# Nanobody design review: a Flavobacteriales glutaredoxin domain

The surface covered by this nanobody lay on a glutaredoxin domain-containing protein from Flavobacteriales. It spanned loops, a short strand and one side of a helix, and mixed acidic side chains with aromatic and aliphatic ones. Nothing here came from a binding experiment: every structure and outcome was computed.

Target sequence: MKYELYVGENCHDCKKVCRTIVEMRLDIPVKNIDKGEIPPIDLFIFPALITTDGDLKAYGMDIVHFLKDQRNKAPRLSIFHRLMNFVREHC

Starting nanobody: QVQLQESGGGLVQPGGSLRLSCAASGDLSTFDYMGWYRQSPGKQRELVATIGSDGGAYHVYSVKGRFTISRENAKNAWYLQMNSLKPEDTGVYYCHAREKRTKQSWGQGTQVTVSS

Computed backbone of the complex, before any changes:
């Protein structure tokens, strides 16, 4: 299952969710609607987590709970922290 | 101008049920989402559930399976059915309507208290 995170500018919860994604070492692209990214479905609350097929999974800080729940159901691979800086810069 | 008024709050024992109603006046034709938020003592207002104009509903994790949002377009109303209430559900519940990212309107809030 592949996810995408949609964010906006000046969005406190977006920054919190981005930090969580980095801390959990998840490979989730971050797309910013205020920088011209167009979601495949209508999104009204940010941040928003969707599948690449356009299925909404969660809004806001509820994304953290959703991601932690998915982690408990699947094997976890450890990934070293050096990628964290690149993801942080895009959030 | 859109005005929203909540009703149906009250005091209920743990495990009980309440049904909140939001009545809207004014022109909702451009509003894409309706919803419910709540604010517990000492915390920020948080999303509980939303429903889109197409009837698609979203419930946050803490209430999924216990709360159900619904909409009655003919009455310009939406509802929150709250079952299996817990003390942590205590708070002021606000109905909410929004037009994408530009306009939004809030009700004044209705108190829900879950206590034995």
């Amino acid at each position: 299952m592949k996810y995408e995170l949609y964010v906006g500018e000046n969005c406190h919860d977006c920054k919190k969710v981005c930090r969580t994604i980095v801390e959990m070492r998840l490979d989730i692209p971050v797309k910013n609607i205020d920088k011209g990214e167009i979601p495949p479905i209508d999104l009204f609350i940010f941040p928003a987590l969707i599948t690449t097929d356009g299925d909404l999974k969660a809004y806001g800080m509820d994304i953290v709970h959703f991601l932690k729940d998915q982690r408990n159901k699947a094997p976890r691979l450890s990934i070293f922290h050096r990628l964290m800086n690149f993801v942080r810069e895009h959030c | 101008q859109v005005q929203l008024q909540e009703s149906g709050g009250g005091l209920v024992q743990p495990g009980g049920s309440l049904r909140l109603s939001c009545a809207a006046s004014g022109d909702l034709s451009t509003f894409d989402y309706m919803g419910w938020y709540r604010q517990s003592p000492g915390k920020q207002r948080e999303l509980v559930a939303t429903i889109g104009s197409d009837g698609g509903a979203y419930h946050v994790y803490s209430v999924k399976g216990r709360f159900t949002i619904s909409r009655e377009n003919a009455k310009n109303a939406w509802y929150l059915q709250m079952n299996s209430l817990k003390p942590e559900d205590t708070g002021v519940y606000y109905c909410h309507a929004r037009e994408k990212r530009t306009k939004q309107s809030w009700g004044q809030g209705t108190q829900v208290t879950v206590s034995s």

Numbering ran sequentially along each chain and followed no antibody scheme. Each step was made on the parent, meaning the best design up to that point.

## Step 1: D32→V and R98→I

With D32→V in CDR1 and R98→I in CDR3, the nanobody scored below the starting design. Both changes traded a charge for a branched hydrophobic side chain. Neither version could be placed reliably on the target, so contacts offered no explanation.

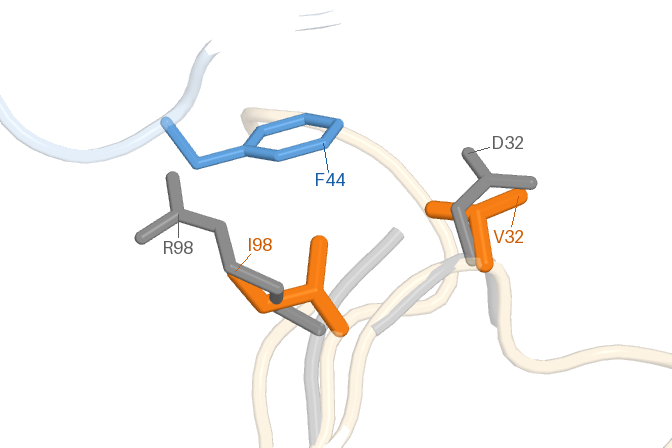
R98→I and D32→V near target F44, with the old binder laid onto the new pose; old side chains are gray, new ones orange and target residues blue. Each close-up shows one of several predicted models, with close polar atoms joined by dashes; a bond that most other predictions lack is treated as absent in the text.

## Step 2: D32→S

The single change D32→S scored below the parent. Serine removed the negative charge from this CDR1 position while keeping it small and polar, but the binding mode stayed uncertain.

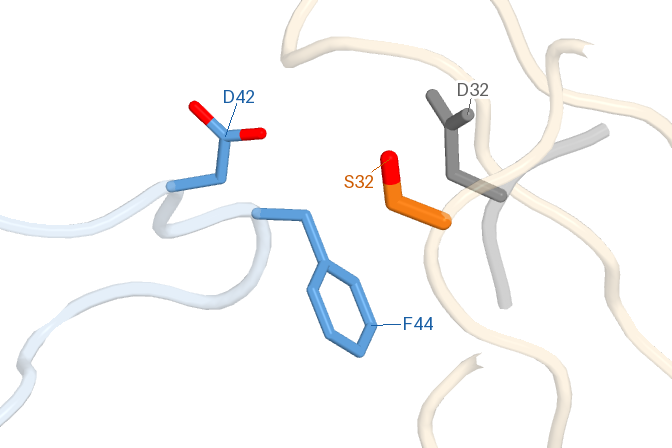
D32→S beside target D42 and F44.

## Step 3: Y33→D and Y58→P

Pairing Y33→D in CDR1 with Y58→P in CDR2 gave a score below the parent's. Two aromatic rings gave way to an acid and a backbone-restricting proline. Without a dependable model of either complex, the decline could not be traced to a contact.

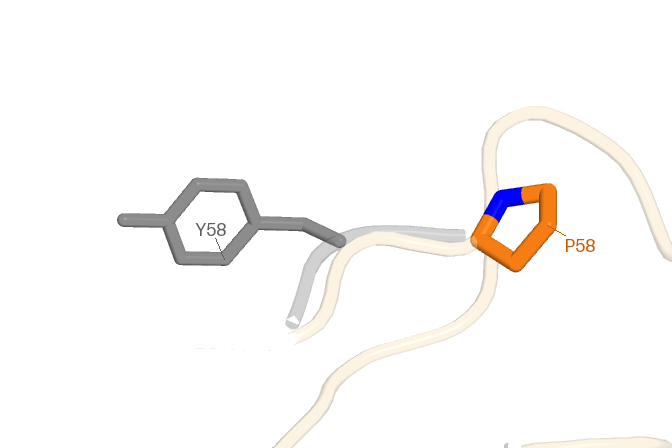
Y58→P, with the old binder laid onto the new pose and no target residue close enough to draw.

## Step 4: Y33→W and Y58→F

A variant carrying Y33→W and Y58→F scored below the parent. Both binder positions remained aromatic, one with a larger ring system and the other without its hydroxyl, and the nanobody still found no convincing orientation.

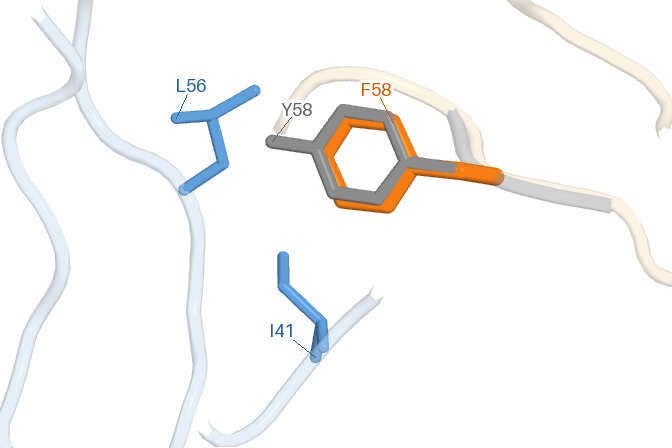
Y58→F near target I41 and L56, with the old binder laid onto the new pose.

## Step 5: D32→Y, T50→A and Y58→I

Together, D32→Y, T50→A and Y58→I scored below the starting design, which remained the parent. CDR1 gained a ring, while CDR2 lost a ring and two hydroxyls. The placement was again too uncertain to interpret.

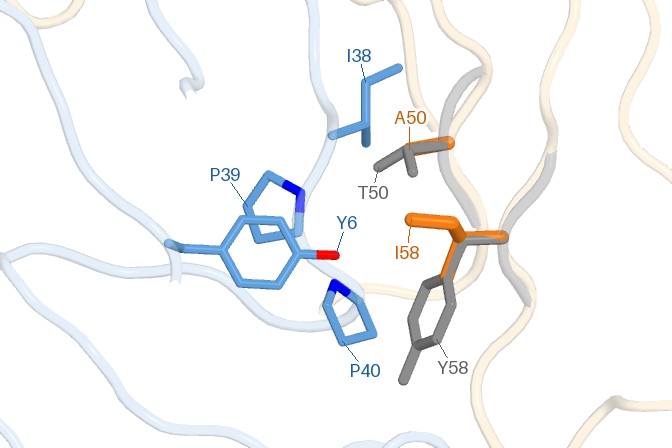
Y58→I and T50→A near target Y6, I38, P39 and P40, with the old binder laid onto the new pose.

## Step 6: D32→K and G56→K

D32→K in CDR1 and G56→K in CDR2 scored above the parent, and both were carried forward. The model now showed a defined complex, in which binder K32 formed a salt bridge with target D42 and rested against target F44. Lysine suited that pair, offering a positive tip to the acid and a hydrocarbon stem to the ring. Binder K56 made no consistent contact at this stage, so K32 seemed the likelier contributor, though neither change was tested alone.

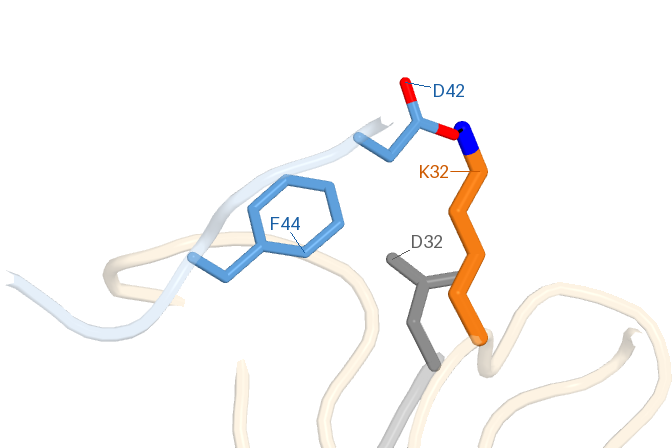
D32→K with target D42 and F44.

## Step 7: T50→L

T50→L in CDR2 scored far below the parent. The threonine had only grazed target Y59, yet with leucine the complex could no longer be modelled reliably. The larger side chain may have crowded the interface or disturbed its neighbours within the nanobody.

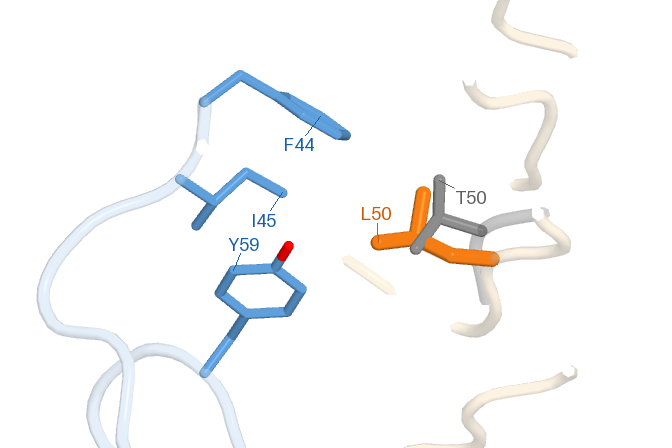
T50→L near target F44, I45 and Y59.

## Step 8: Y33→L

With Y33→L in CDR1, the design scored above the parent and replaced it. The tyrosine had hydrogen-bonded to the backbone of target D42 and leaned on target F44. Leucine gave up the hydrogen bond but lay against both F44 and I45, suggesting that a close fit to this hydrophobic stretch of loop was worth more than the polar contact.

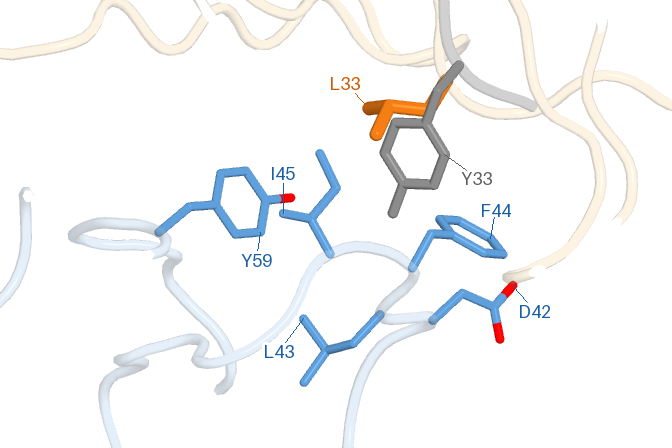
Y33→L among target D42, L43, F44, I45 and Y59.

## Step 9: L33→H, E99→Y and K100→T

The combination of L33→H, E99→Y and K100→T scored below the parent. Binder H33 kept the contact with target F44 but lost I45, while CDR3 positions 99 and 100 only brushed F44 before and after. A flat, polar ring plausibly matched the loop less well than leucine, although the three changes were not separated.

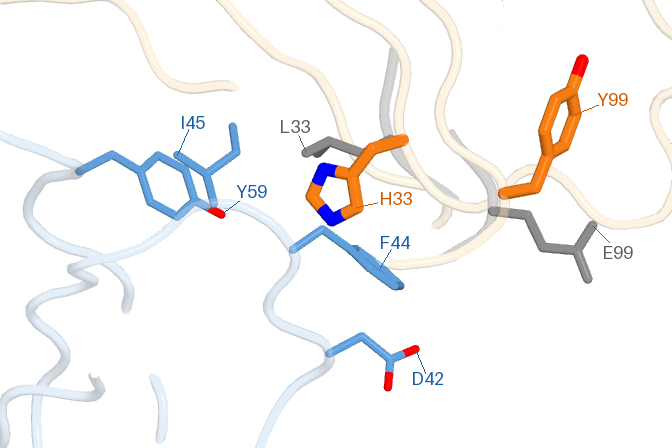
L33→H and E99→Y with target D42, F44, I45 and Y59.

## Step 10: L33→F, Y58→T and R101→Y

Making L33→F, Y58→T and R101→Y at once put the score far below the parent's, and no trustworthy complex remained. In the parent, binder Y58 lay along target L56, A58 and Y59, hydrogen-bonding to the Y59 backbone and to D62. Binder R101 in CDR3 rested on target I33 and F46 and formed a salt bridge with target D34. With binder L33 replaced too, contacting residues in all three CDRs were altered, and no single change could be blamed.

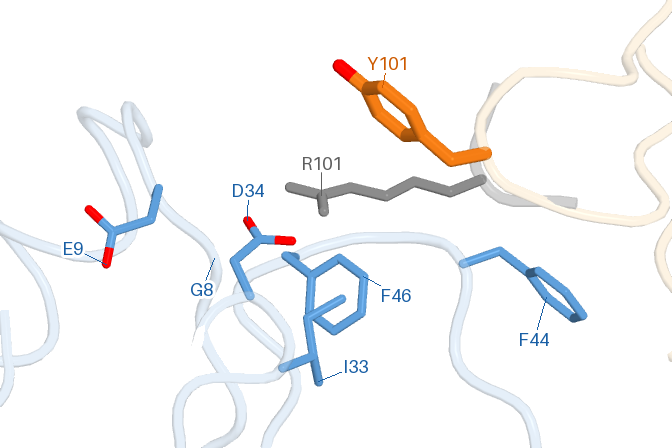
R101→Y near target I33, D34, F44 and F46, with the variant laid onto the parent's pose.

## Step 11: R101→Y

On its own, R101→Y scored far below the parent. Tyrosine held no consistent contact with the target, whereas arginine had paired with target D34 and packed against target I33 and F46. A rigid, neutral ring apparently could not stand in for a long, flexible cation. This change alone was therefore enough for a large drop.

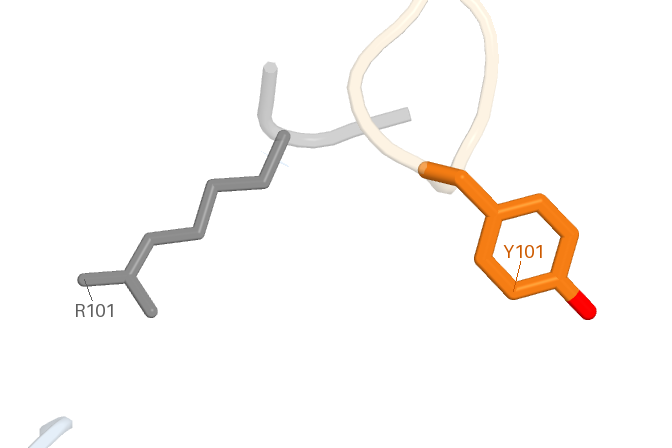
R101→Y, with the old binder laid onto the new pose and no target residue within drawing distance.

## Step 12: K32→W and E99→W

The two tryptophans of K32→W and E99→W scored far below the parent. Binder W32 still met target F44, as the lysine had, but W99 lost the glutamate's faint touch on that ring. Elsewhere, binder L33 came away from target I45, and binder R101 from target I33 and F46. These wider losses suggested that the added bulk had shifted the nanobody on the surface.

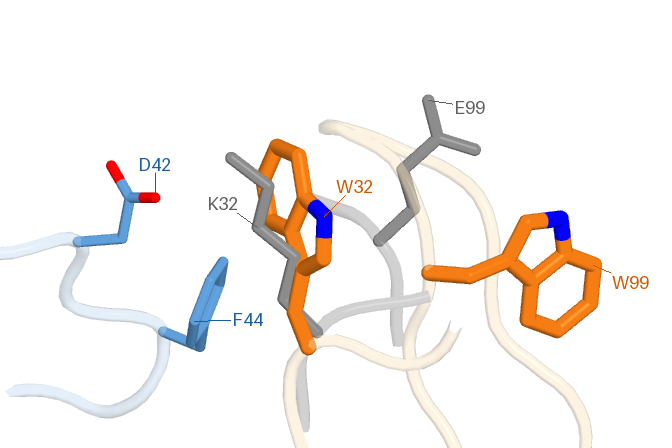
K32→W and E99→W beside target D42 and F44.

## Step 13: L33→Y and Y58→F

L33→Y with Y58→F scored far below the parent and left the binding mode unresolved. Restoring tyrosine at binder position 33 undid step 8, but the step 6 design had formed a defined complex with that same tyrosine, and this variant differed from it only by Y58→F. That comparison pointed to the hydroxyl of binder Y58, probably through hydrogen bonding around target Y59 and D62.

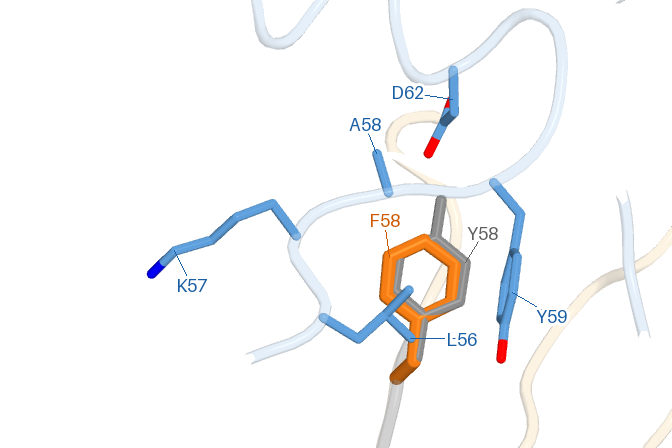
Y58→F near target L56, K57, A58, Y59 and D62, with the variant laid onto the parent's pose.

## Step 14: K100→T

K100→T in CDR3 scored above the parent and was kept. Lysine and threonine each made only glancing contact with target F44, so the contacts did not explain the gain. The same change had been part of step 9, which implied that the decline there came from L33→H, E99→Y or both.

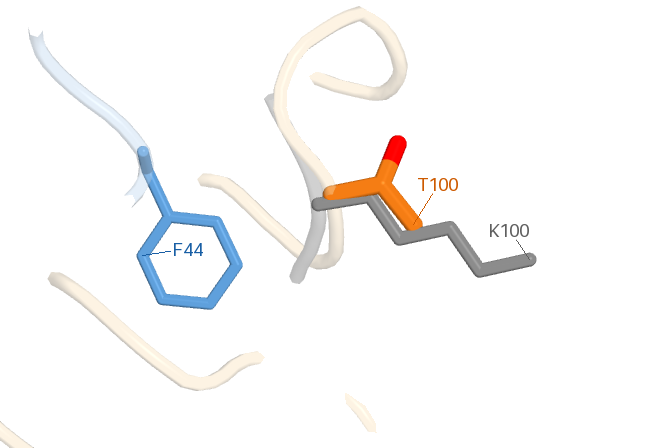
K100→T beside target F44.

## Step 15: L33→V, E99→S and R101→K

A design with L33→V, E99→S and R101→K scored far below the parent. The shorter valine reached target F44 but not I45, and serine skimmed F44 much as glutamate had. Binder K101 preserved the salt bridge to target D34 and the packing against F46, but lost target I33. Binder R98 also lost its hydrogen bond to the F44 backbone. Several small losses may have added up, and retaining the charge at 101 did not protect the design.

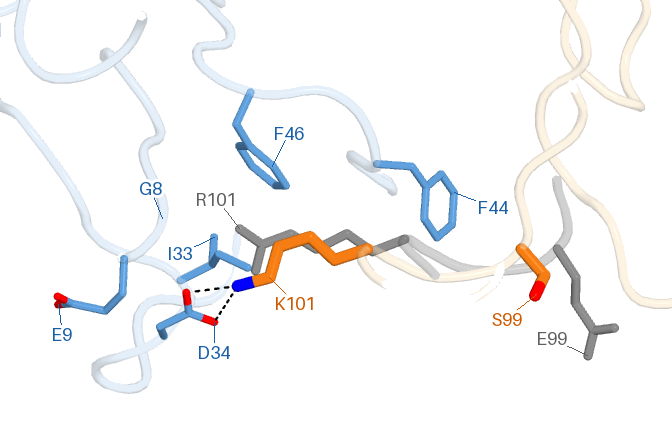
R101→K and E99→S with target I33, D34, F44 and F46.

## Step 16: M34→L, D54→K and R98→Q

M34→L in CDR1, D54→K in CDR2 and R98→Q in CDR3 scored above the parent, and all three were retained. Binder positions 34 and 54 had no lasting target contact before or after. Binder Q98 stayed against target F44 without the arginine's backbone hydrogen bond, and binder R101 lost its contacts with target I33, D34 and F46.

The contacts thus did not account for the improvement. Better internal packing from L34, or a better charge match between K54 and the acidic surface, were untested possibilities.

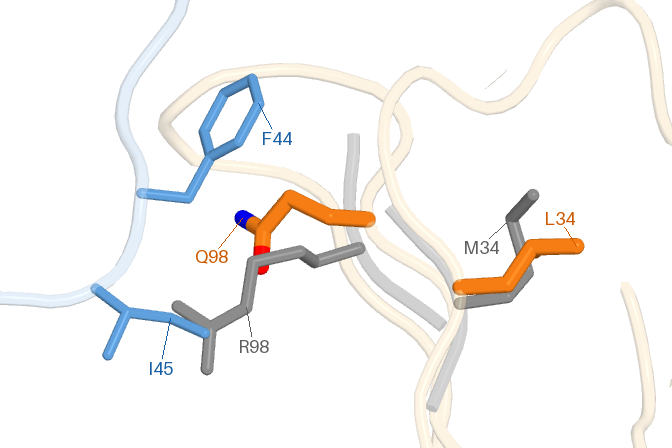
R98→Q and M34→L near target F44 and I45.

## The final design

The best design came from step 16 and scored far above the start, with a confidently predicted interface. It carried D32→K, Y33→L, M34→L, D54→K, G56→K, R98→Q and K100→T.

Final nanobody: QVQLQESGGGLVQPGGSLRLSCAASGDLSTFKLLGWYRQSPGKQRELVATIGSKGKAYHVYSVKGRFTISRENAKNAWYLQMNSLKPEDTGVYYCHAQETRTKQSWGQGTQVTVSS

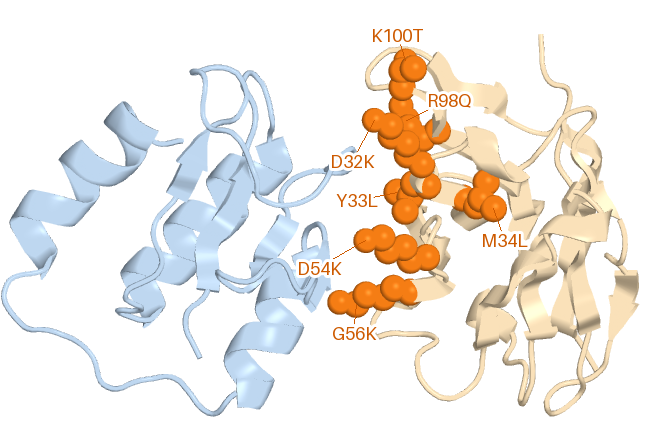
The whole final complex, with the target pale blue, the binder pale orange and side chains that differ from the start as orange spheres.

## What the predictions favored

At the target's D42–I45 loop, the predictions favored a positive charge beside moderately sized hydrophobic packing. Binder K32 paired with D42 and lay against F44, binder L33 covered F44 and I45, and binder Q98 added contact with F44. Histidine, valine and tyrosine at position 33 all missed I45.

Along the target's strand and helix, they favored tyrosine at binder position 58, which combined packing on L56, A58 and Y59 with hydrogen bonds to the Y59 backbone and D62. Binder K56 supplied a salt bridge to target D55 in the final model. The unchanged framework also took part: L47 met target I45 and Y59, V60 met target D62, and Y61 rested on target H65 while making a backbone hydrogen bond to D62.

The clearest changes to avoid for predicted binding were leucine in place of the small T50, removal of the Y58 hydroxyl, and tyrosine in place of R101. Paired tryptophans at binder positions 32 and 99 also fared poorly. Arginine remained the best-supported choice at 101, since every variant replacing it scored far below its parent, but the final design did without its earlier contacts, so the reason for that preference stayed uncertain.